A lone tryptophan sits on a strand of this target, the saccharopine dehydrogenase NADP-binding domain-containing protein from Vibrio parahaemolyticus. Around it, leucine-rich strands and neighbouring helices form a largely hydrophobic site with polar edges.

Target sequence: MKDNTPASSPERWIIYGANGYTGELIAREAVKRGHHPILAGRSLEKVQSLASELGLQSLAFSLEDKSSAVQHISGSSLVLNCAGPFSSTAKPMMKACLEAGAHYLDIKCVFSVFEFAITLQ

The starting design is a 71-residue minibinder: DNNKYYIIRILIAIIQAVIRRKLRKAGDNEEERKELIKEMIELTLAVIEVLINGDDEALEKFIEMVKKLLL

Structure prediction before any mutation:
Amino acid sequence: MKDNTPASSPERWIIYGANGYTGELIAREAVKRGHHPILAGRSLEKVQSLASELGLQSLAFSLEDKSSAVQHISGSSLVLNCAGPFSSTAKPMMKACLEAGAHYLDIKCVFSVFEFAITLQ
Amino acid sequence: DNNKYYIIRILIAIIQAVIRRKLRKAGDNEEERKELIKEMIELTLAVIEVLINGDDEALEKFIEMVKKLLL
Repeated sequence: MKDNTPASSPERWIIYGANGYTGELIAREAVKRGHHPILAGRSLEKVQSLASELGLQSLAFSLEDKSSAVQHISGSSLVLNCAGPFSSTAKPMMKACLEAGAHYLDIKCVFSVFEFAITLQ
Repeated sequence: DNNKYYIIRILIAIIQAVIRRKLRKAGDNEEERKELIKEMIELTLAVIEVLINGDDEALEKFIEMVKKLLL
């Protein structure tokens, strides 16, 4: 069915772990490029400050509560997972994204060399 | 749609190999490392744009960015 489609409607997408080093850098660059992602994490306090600074929405949800995670992700087209350790966060986030109908991307799958470079001694 | 995903995966693998080489070459050079971090962030956003917009224009921009990285 073809209706009036708003050509300029921004896609809703989430950066989870936005209070971390990589998440913050991506959020700042996203805003520079005209994106308005939702900044999310386990603690509203930690993401709320950056979200306020950048004029973005903030969310808090735990990956341990799957139904809450699905509810908060629903309506988003993509979640960028920046929350480590990815051995703990990737599977629950992927499952929540699959149920909510959102694309899943994390910085490990795309830029494992990037994560290594940041954490060098 | 499957072809688009395979193209993205191949390009990500190429990006990872090139960035790893550039990072190794940069060593402890903080300015070069900062530039590489900036490039990686830009590439991450380009991938996100392909995934959320899903149009050929976003994919062509991503491919062009990868070509520049290979120079």

All structures and binding effects here are computed, not measured, and may be mistaken.

The binder's second helix makes most of the initial contacts, with I48 against that tryptophan, the target's W13. Each variant is compared with the parent sequence, the best design so far. Residues belong to the binder unless identified as the target's.

## Variant 1

Q16G, I37V, L45A and L51N together make a much poorer predicted binder. L45 had rested against the target's E29, A30 and R33, and L51 against its L78 and H103. Alanine and asparagine offer less hydrophobic surface, a possible cause, but the variant has no reliable placement to inspect.

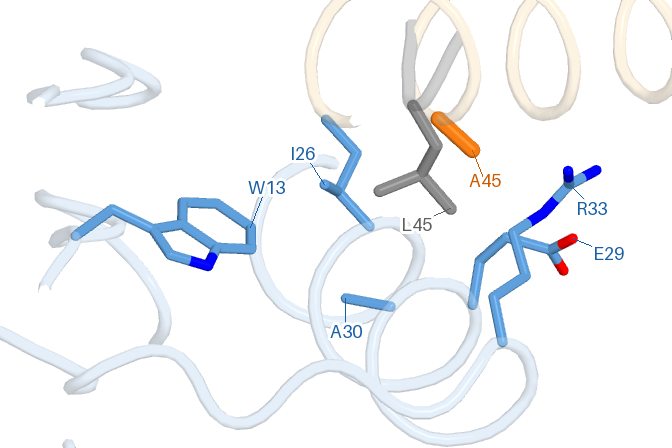
L45A near the target's E29, A30 and R33, with the old side chain gray, the new one orange and target residues blue. Here and below, any dashes link polar atoms that lie close in one sampled model; a bond that most other predictions lack is treated as absent in the text.

## Variant 2

With I19V, R20Y, E42D and L45F, predicted binding is about unchanged. The larger F45 also reaches the target's I26 and H35, and D42 forms a salt bridge with its R33. However, the binder shifts, and T44 and I48 lose the target's L80 and L105, respectively. Gains and losses may cancel.

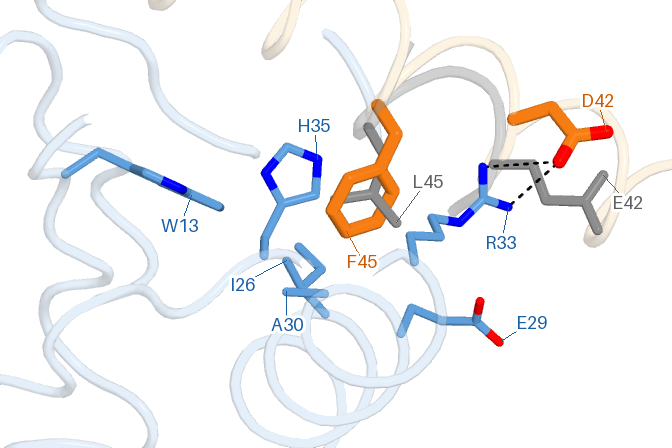
L45F and E42D beside the target's I26, R33 and H35.

## Variant 3

The predicted effect of L23F, I37E, I48L and E49R is strongly negative. No dependable complex emerges. In the parent, I48 sits among hydrophobic strand residues and E49 hydrogen-bonds to the target's H35, so reshaping one or reversing the other's charge could be costly.

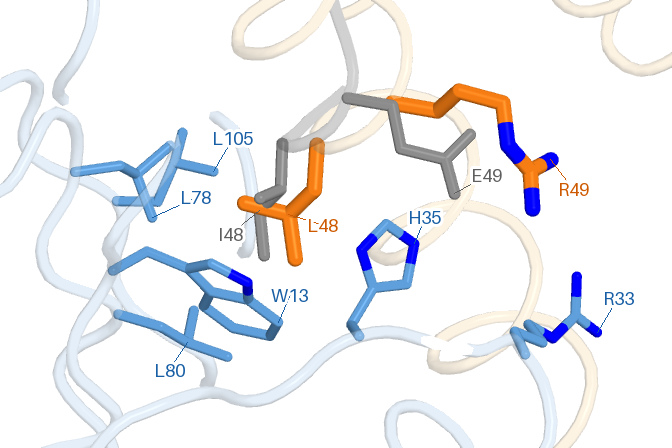
I48L and E49R near the target's W13, H35 and L78.

## Variant 4

L45I and K61R strengthen the modelled interaction, and both enter the parent sequence. I45, on the second helix, keeps leucine's partners, while R61, on the third, makes no lasting contact. The binder repositions, bringing L23 against the target's V113 and F114. Isoleucine's branching may favor this fit, though neither mutation is tested alone.

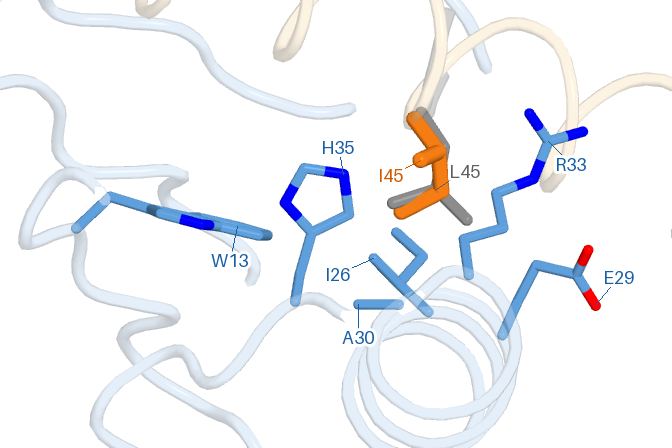
L45I against the target's E29, A30 and R33.

## Variant 5

R9Y, I37L, M40F and I52V give a better predicted binder, and all are carried forward. On the first helix, Y9 hydrogen-bonds to the target's H103, where arginine had no steady partner. L37 bridges the target's Y21, L25 and F114, F40 trades its F111 for I107, and V52 reaches its W13. Q16 and the binder's R33 also gain hydrogen bonds to the target backbone. The benefit could come from any of these.

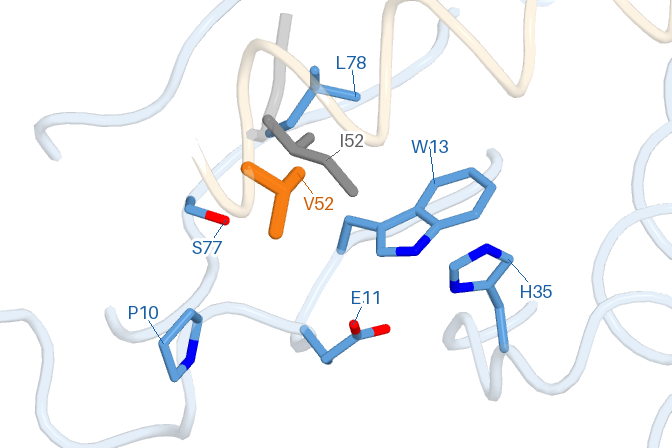
I52V among the target's P10, E11, W13 and L78.

## Variant 6

N53F, D55S and E57R have a roughly neutral predicted effect. Where N53 only grazed the target's edge, F53 lies against its E11 and H35. Positions 55 and 57 stay clear of the interface. The extra contact brings no evident benefit, so the parent stays.

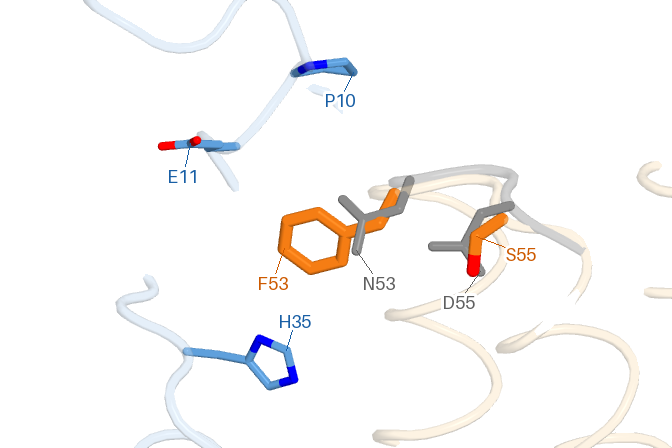
N53F and D55S near the target's P10, E11 and H35.

## Variant 7

The modelled interaction weakens with Y5E, F40A, T44I and M65L. Alanine cannot cover the target's I107, V110 and F114 as F40 did, and E5 only skims its H103. I44 gains hydrophobic neighbours, apparently too little to offset the missing rings and the hydrogen bonds lost at Y9, Q16 and the binder's R33.

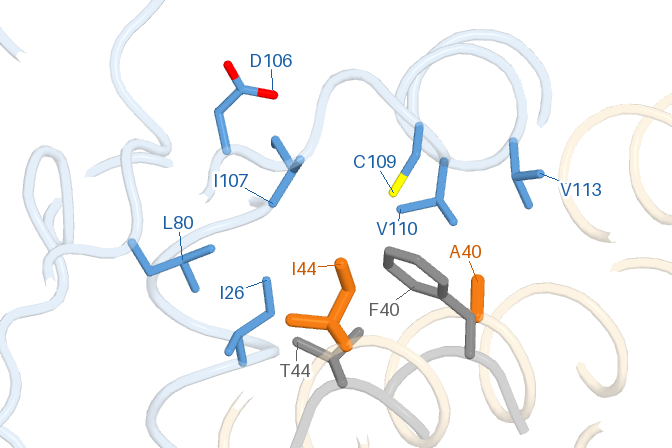
T44I and F40A near the target's I26, L80, I107 and V110.

## Variant 8

E30D with I45Q is a far poorer predicted binder. Position 30 hardly touched the target, making 45 the likelier cause. Q45 hydrogen-bonds to the backbone of the target's I26 but loses its E29, while I48 loses its L80. A polar amide seems a poor substitute for hydrophobic packing here.

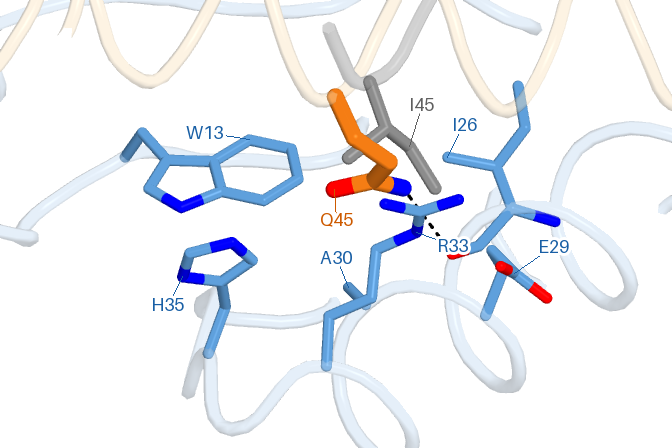
I45Q beside the target's I26, E29, A30 and R33.

## Variant 9

For I45K, I48F and V52N, the predicted effect is sharply negative, and the binder's placement becomes uncertain. All sit on the second helix's binding face. Adding charge at 45, bulk at 48 and polarity at 52 plausibly spoils its fit against the target's A30, W13 and L78.

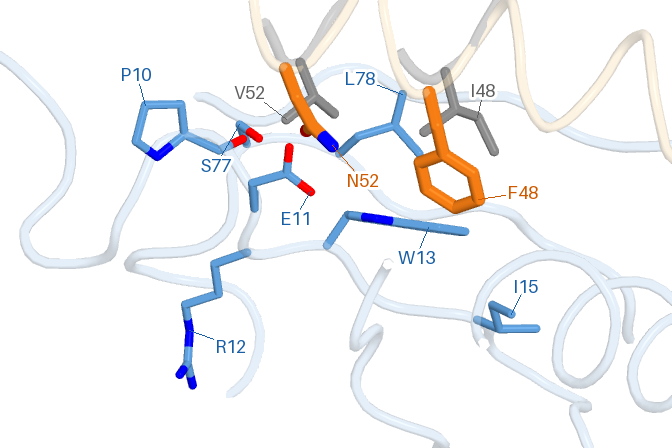
I48F and V52N, laid onto the earlier design's pose, near the target's W13 and L78.

## Variant 10

L23F and E42I leave the modelled interaction much as it was. F23 exchanges the target's V113 and F114 for V110. I42 gives up a salt bridge to the target's R33 but also escapes the like charge of its E29, perhaps an even trade. The parent is retained.

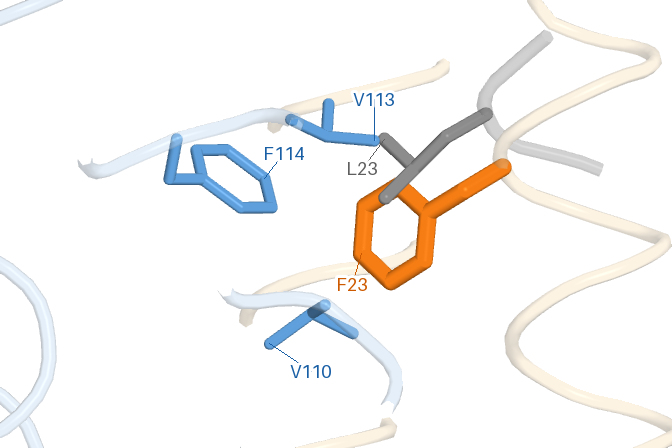
L23F near the target's V110, V113 and F114.

## Variant 11

R20K with F40Y yields neither a better nor a poorer predicted binder. K20 loses arginine's contact with the target's V113, while Y40 keeps its I107, V110 and F114. The preserved ring probably explains why the added hydroxyl is tolerated.

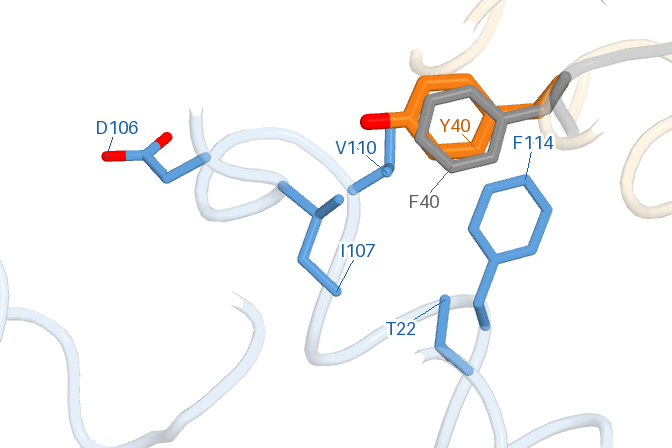
F40Y against the target's I107, V110 and F114.

## Variant 12

I19V and I48E make the modelled interaction far weaker, with no trustworthy binding arrangement. Valine merely trims a side chain touching the target's V110. Glutamate is the stronger suspect, since burying a charge among the target's W13, L78, L80 and L105 would be expensive.

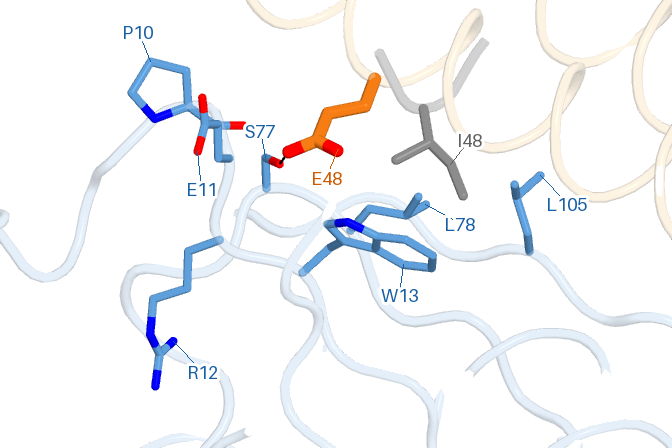
I48E near the target's W13, L78 and L105.

## Variant 13

The predicted effect of A17R, L23A and E57R is positive, and this becomes the parent sequence. R17 brushes the target's C109, while R57 makes no steady contact. A23 keeps the target's V113 but releases F114, which I19 now meets, and Y9 and Q16 add packing. A smaller residue at 23 may let the first helix settle, though its contribution is not isolated.

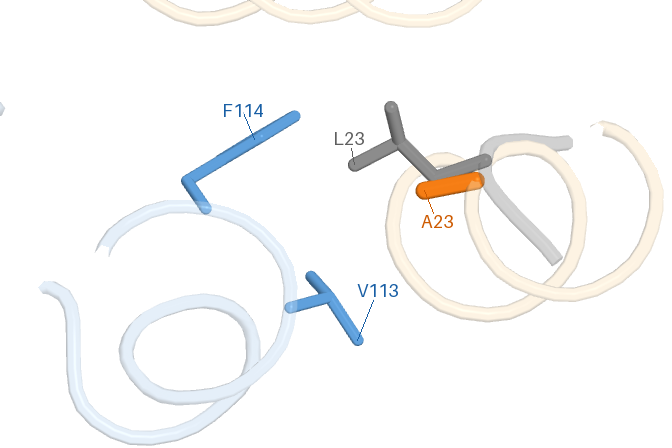
L23A beside the target's V113 and F114.

## Variant 14

N53F and D55S, on this parent, produce a poorer predicted binder. F53 again meets the target's E11 and H35, and S55 remains out of contact. Farther away, Y9 loses the target's L105 and Q16 loses its hold on V110 and the C109 backbone. The ring's gain may come at the first helix's expense.

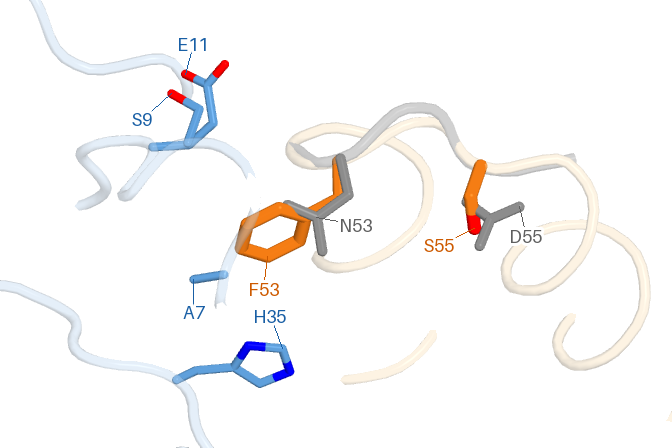
N53F and D55S near the target's E11 and H35.

## Variant 15

Q16K and L71N weaken the modelled interaction. Position 71 lies outside the interface, which points toward 16. Glutamine's amide can both donate and accept hydrogen bonds, and it engaged the backbone of the target's D106 and C109. Lysine keeps neither bond here, and I19 and F40 lose the target's F114.

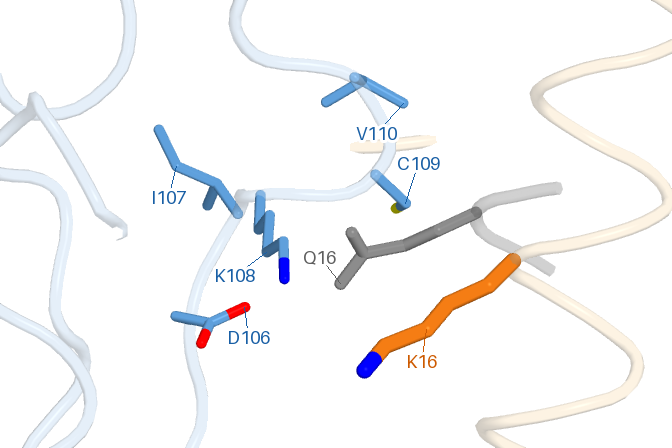
Q16K beside the target's D106, C109 and V110.

## Variant 16

R33L and N53F make little difference to predicted binding. The binder's L33 swaps a hydrogen bond to the target's V113 backbone for packing against its I118. F53 reaches the target's E11, W13 and H35, but I48 loses its L80. These exchanges may balance, and neither mutation is kept.

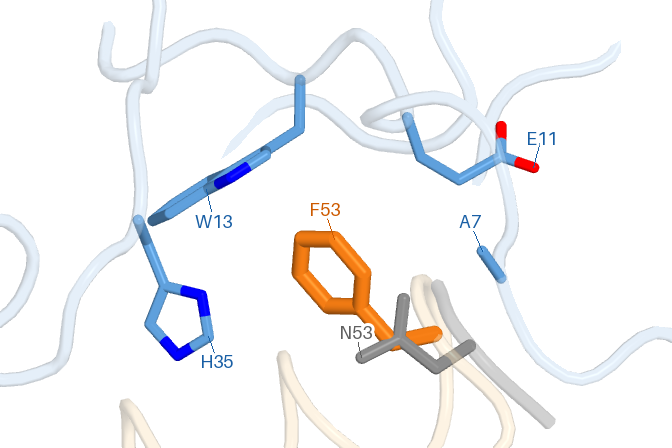
N53F beside the target's E11, W13 and H35.

## Variant 17

Q16M, L37I, I45V and E49Q result in a much poorer predicted binder. V45 and Q49 retain their predecessors' partners. M16, however, cannot reproduce the backbone hydrogen bonds, and I37 leaves the target's Y21, L25, F114 and I118 as the binder moves. Those losses seem the likelier explanation.

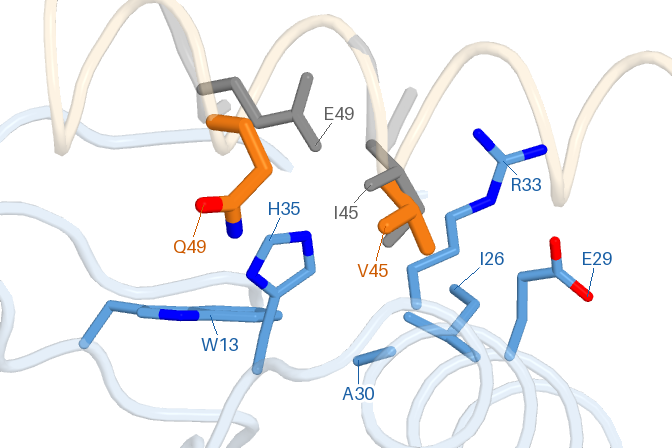
I45V and E49Q near the target's E29, A30, R33 and H35.

## Variant 18

Combining Q16K, T44H and N53F has a large negative predicted effect. This time K16 keeps the bond to the target's D106, though not C109. The bulkier H44 leaves the target's L80 for I107, and I48 and L51 also lose strand contacts. F53's added packing at the edge apparently cannot compensate.

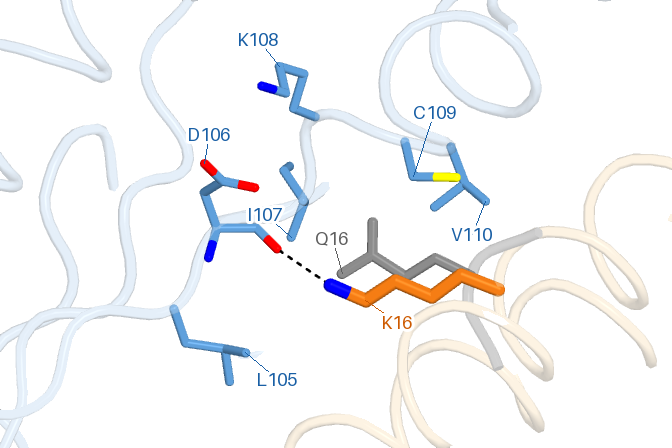
Q16K beside the target's D106 and C109.

## Variant 19

With Y9L, Q16G and F40I, the modelled interaction gets much weaker. Positions 9 and 16 lose their hydrogen bonds and all steady contact. I40 keeps the target's F114 but trades I107 and V110 for F111. The binder settles differently, plausibly because its first helix has lost its polar anchors.

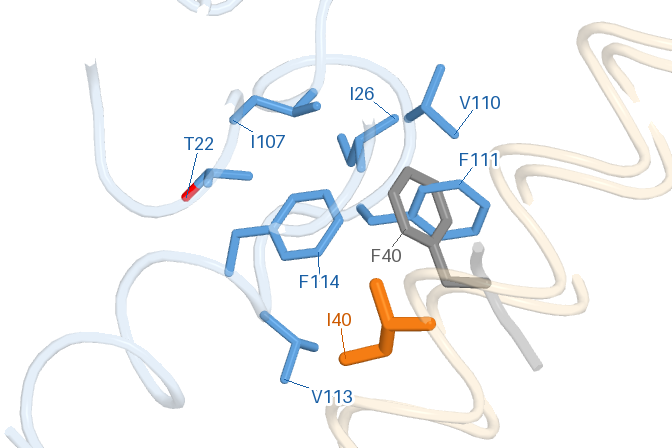
F40I near the target's I107, V110, F111 and F114.

## What the target wants

The best design is variant 13, a far better predicted binder than the start, with a confidently modelled interface. It carries R9Y, A17R, L23A, I37L, M40F, L45I, I52V, E57R and K61R.

Final sequence: DNNKYYIIYILIAIIQRVIRRKARKAGDNEEERKELLKEFIELTIAVIEVLVNGDDRALERFIEMVKKLLL

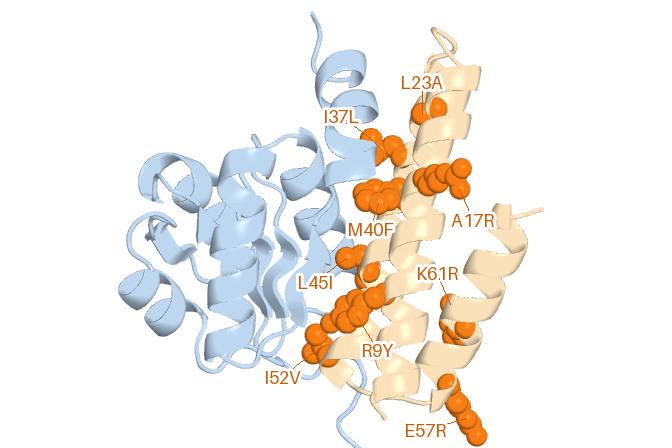
The final complex, with the target pale blue, the binder pale orange and side chains that differ from the start as orange spheres.

The predictions favor a hydrophobic stripe along the second helix. L37 spans the target's Y21, L25 and F114, and an aromatic ring at 40 covers its I107, V110 and F114. I41 and I45 meet the target helix running from L25 to R33, while T44, I48, L51 and V52 cover the strands around its W13, L78 and L80. At the edge, E49 hydrogen-bonds to the target's H35.

On the first helix, they favor tyrosines at 5 and 9 beside the target's H103, glutamine at 16 to bond with its backbone, and I19 with a small A23 along its V110 to F114 stretch.

They disfavor polar or charged replacements at 45 and 48, removing the ring at 40, and replacing Q16, while a ring at 53 adds contact without predicted gain. Because every variant combines mutations, each of these preferences remains an inference.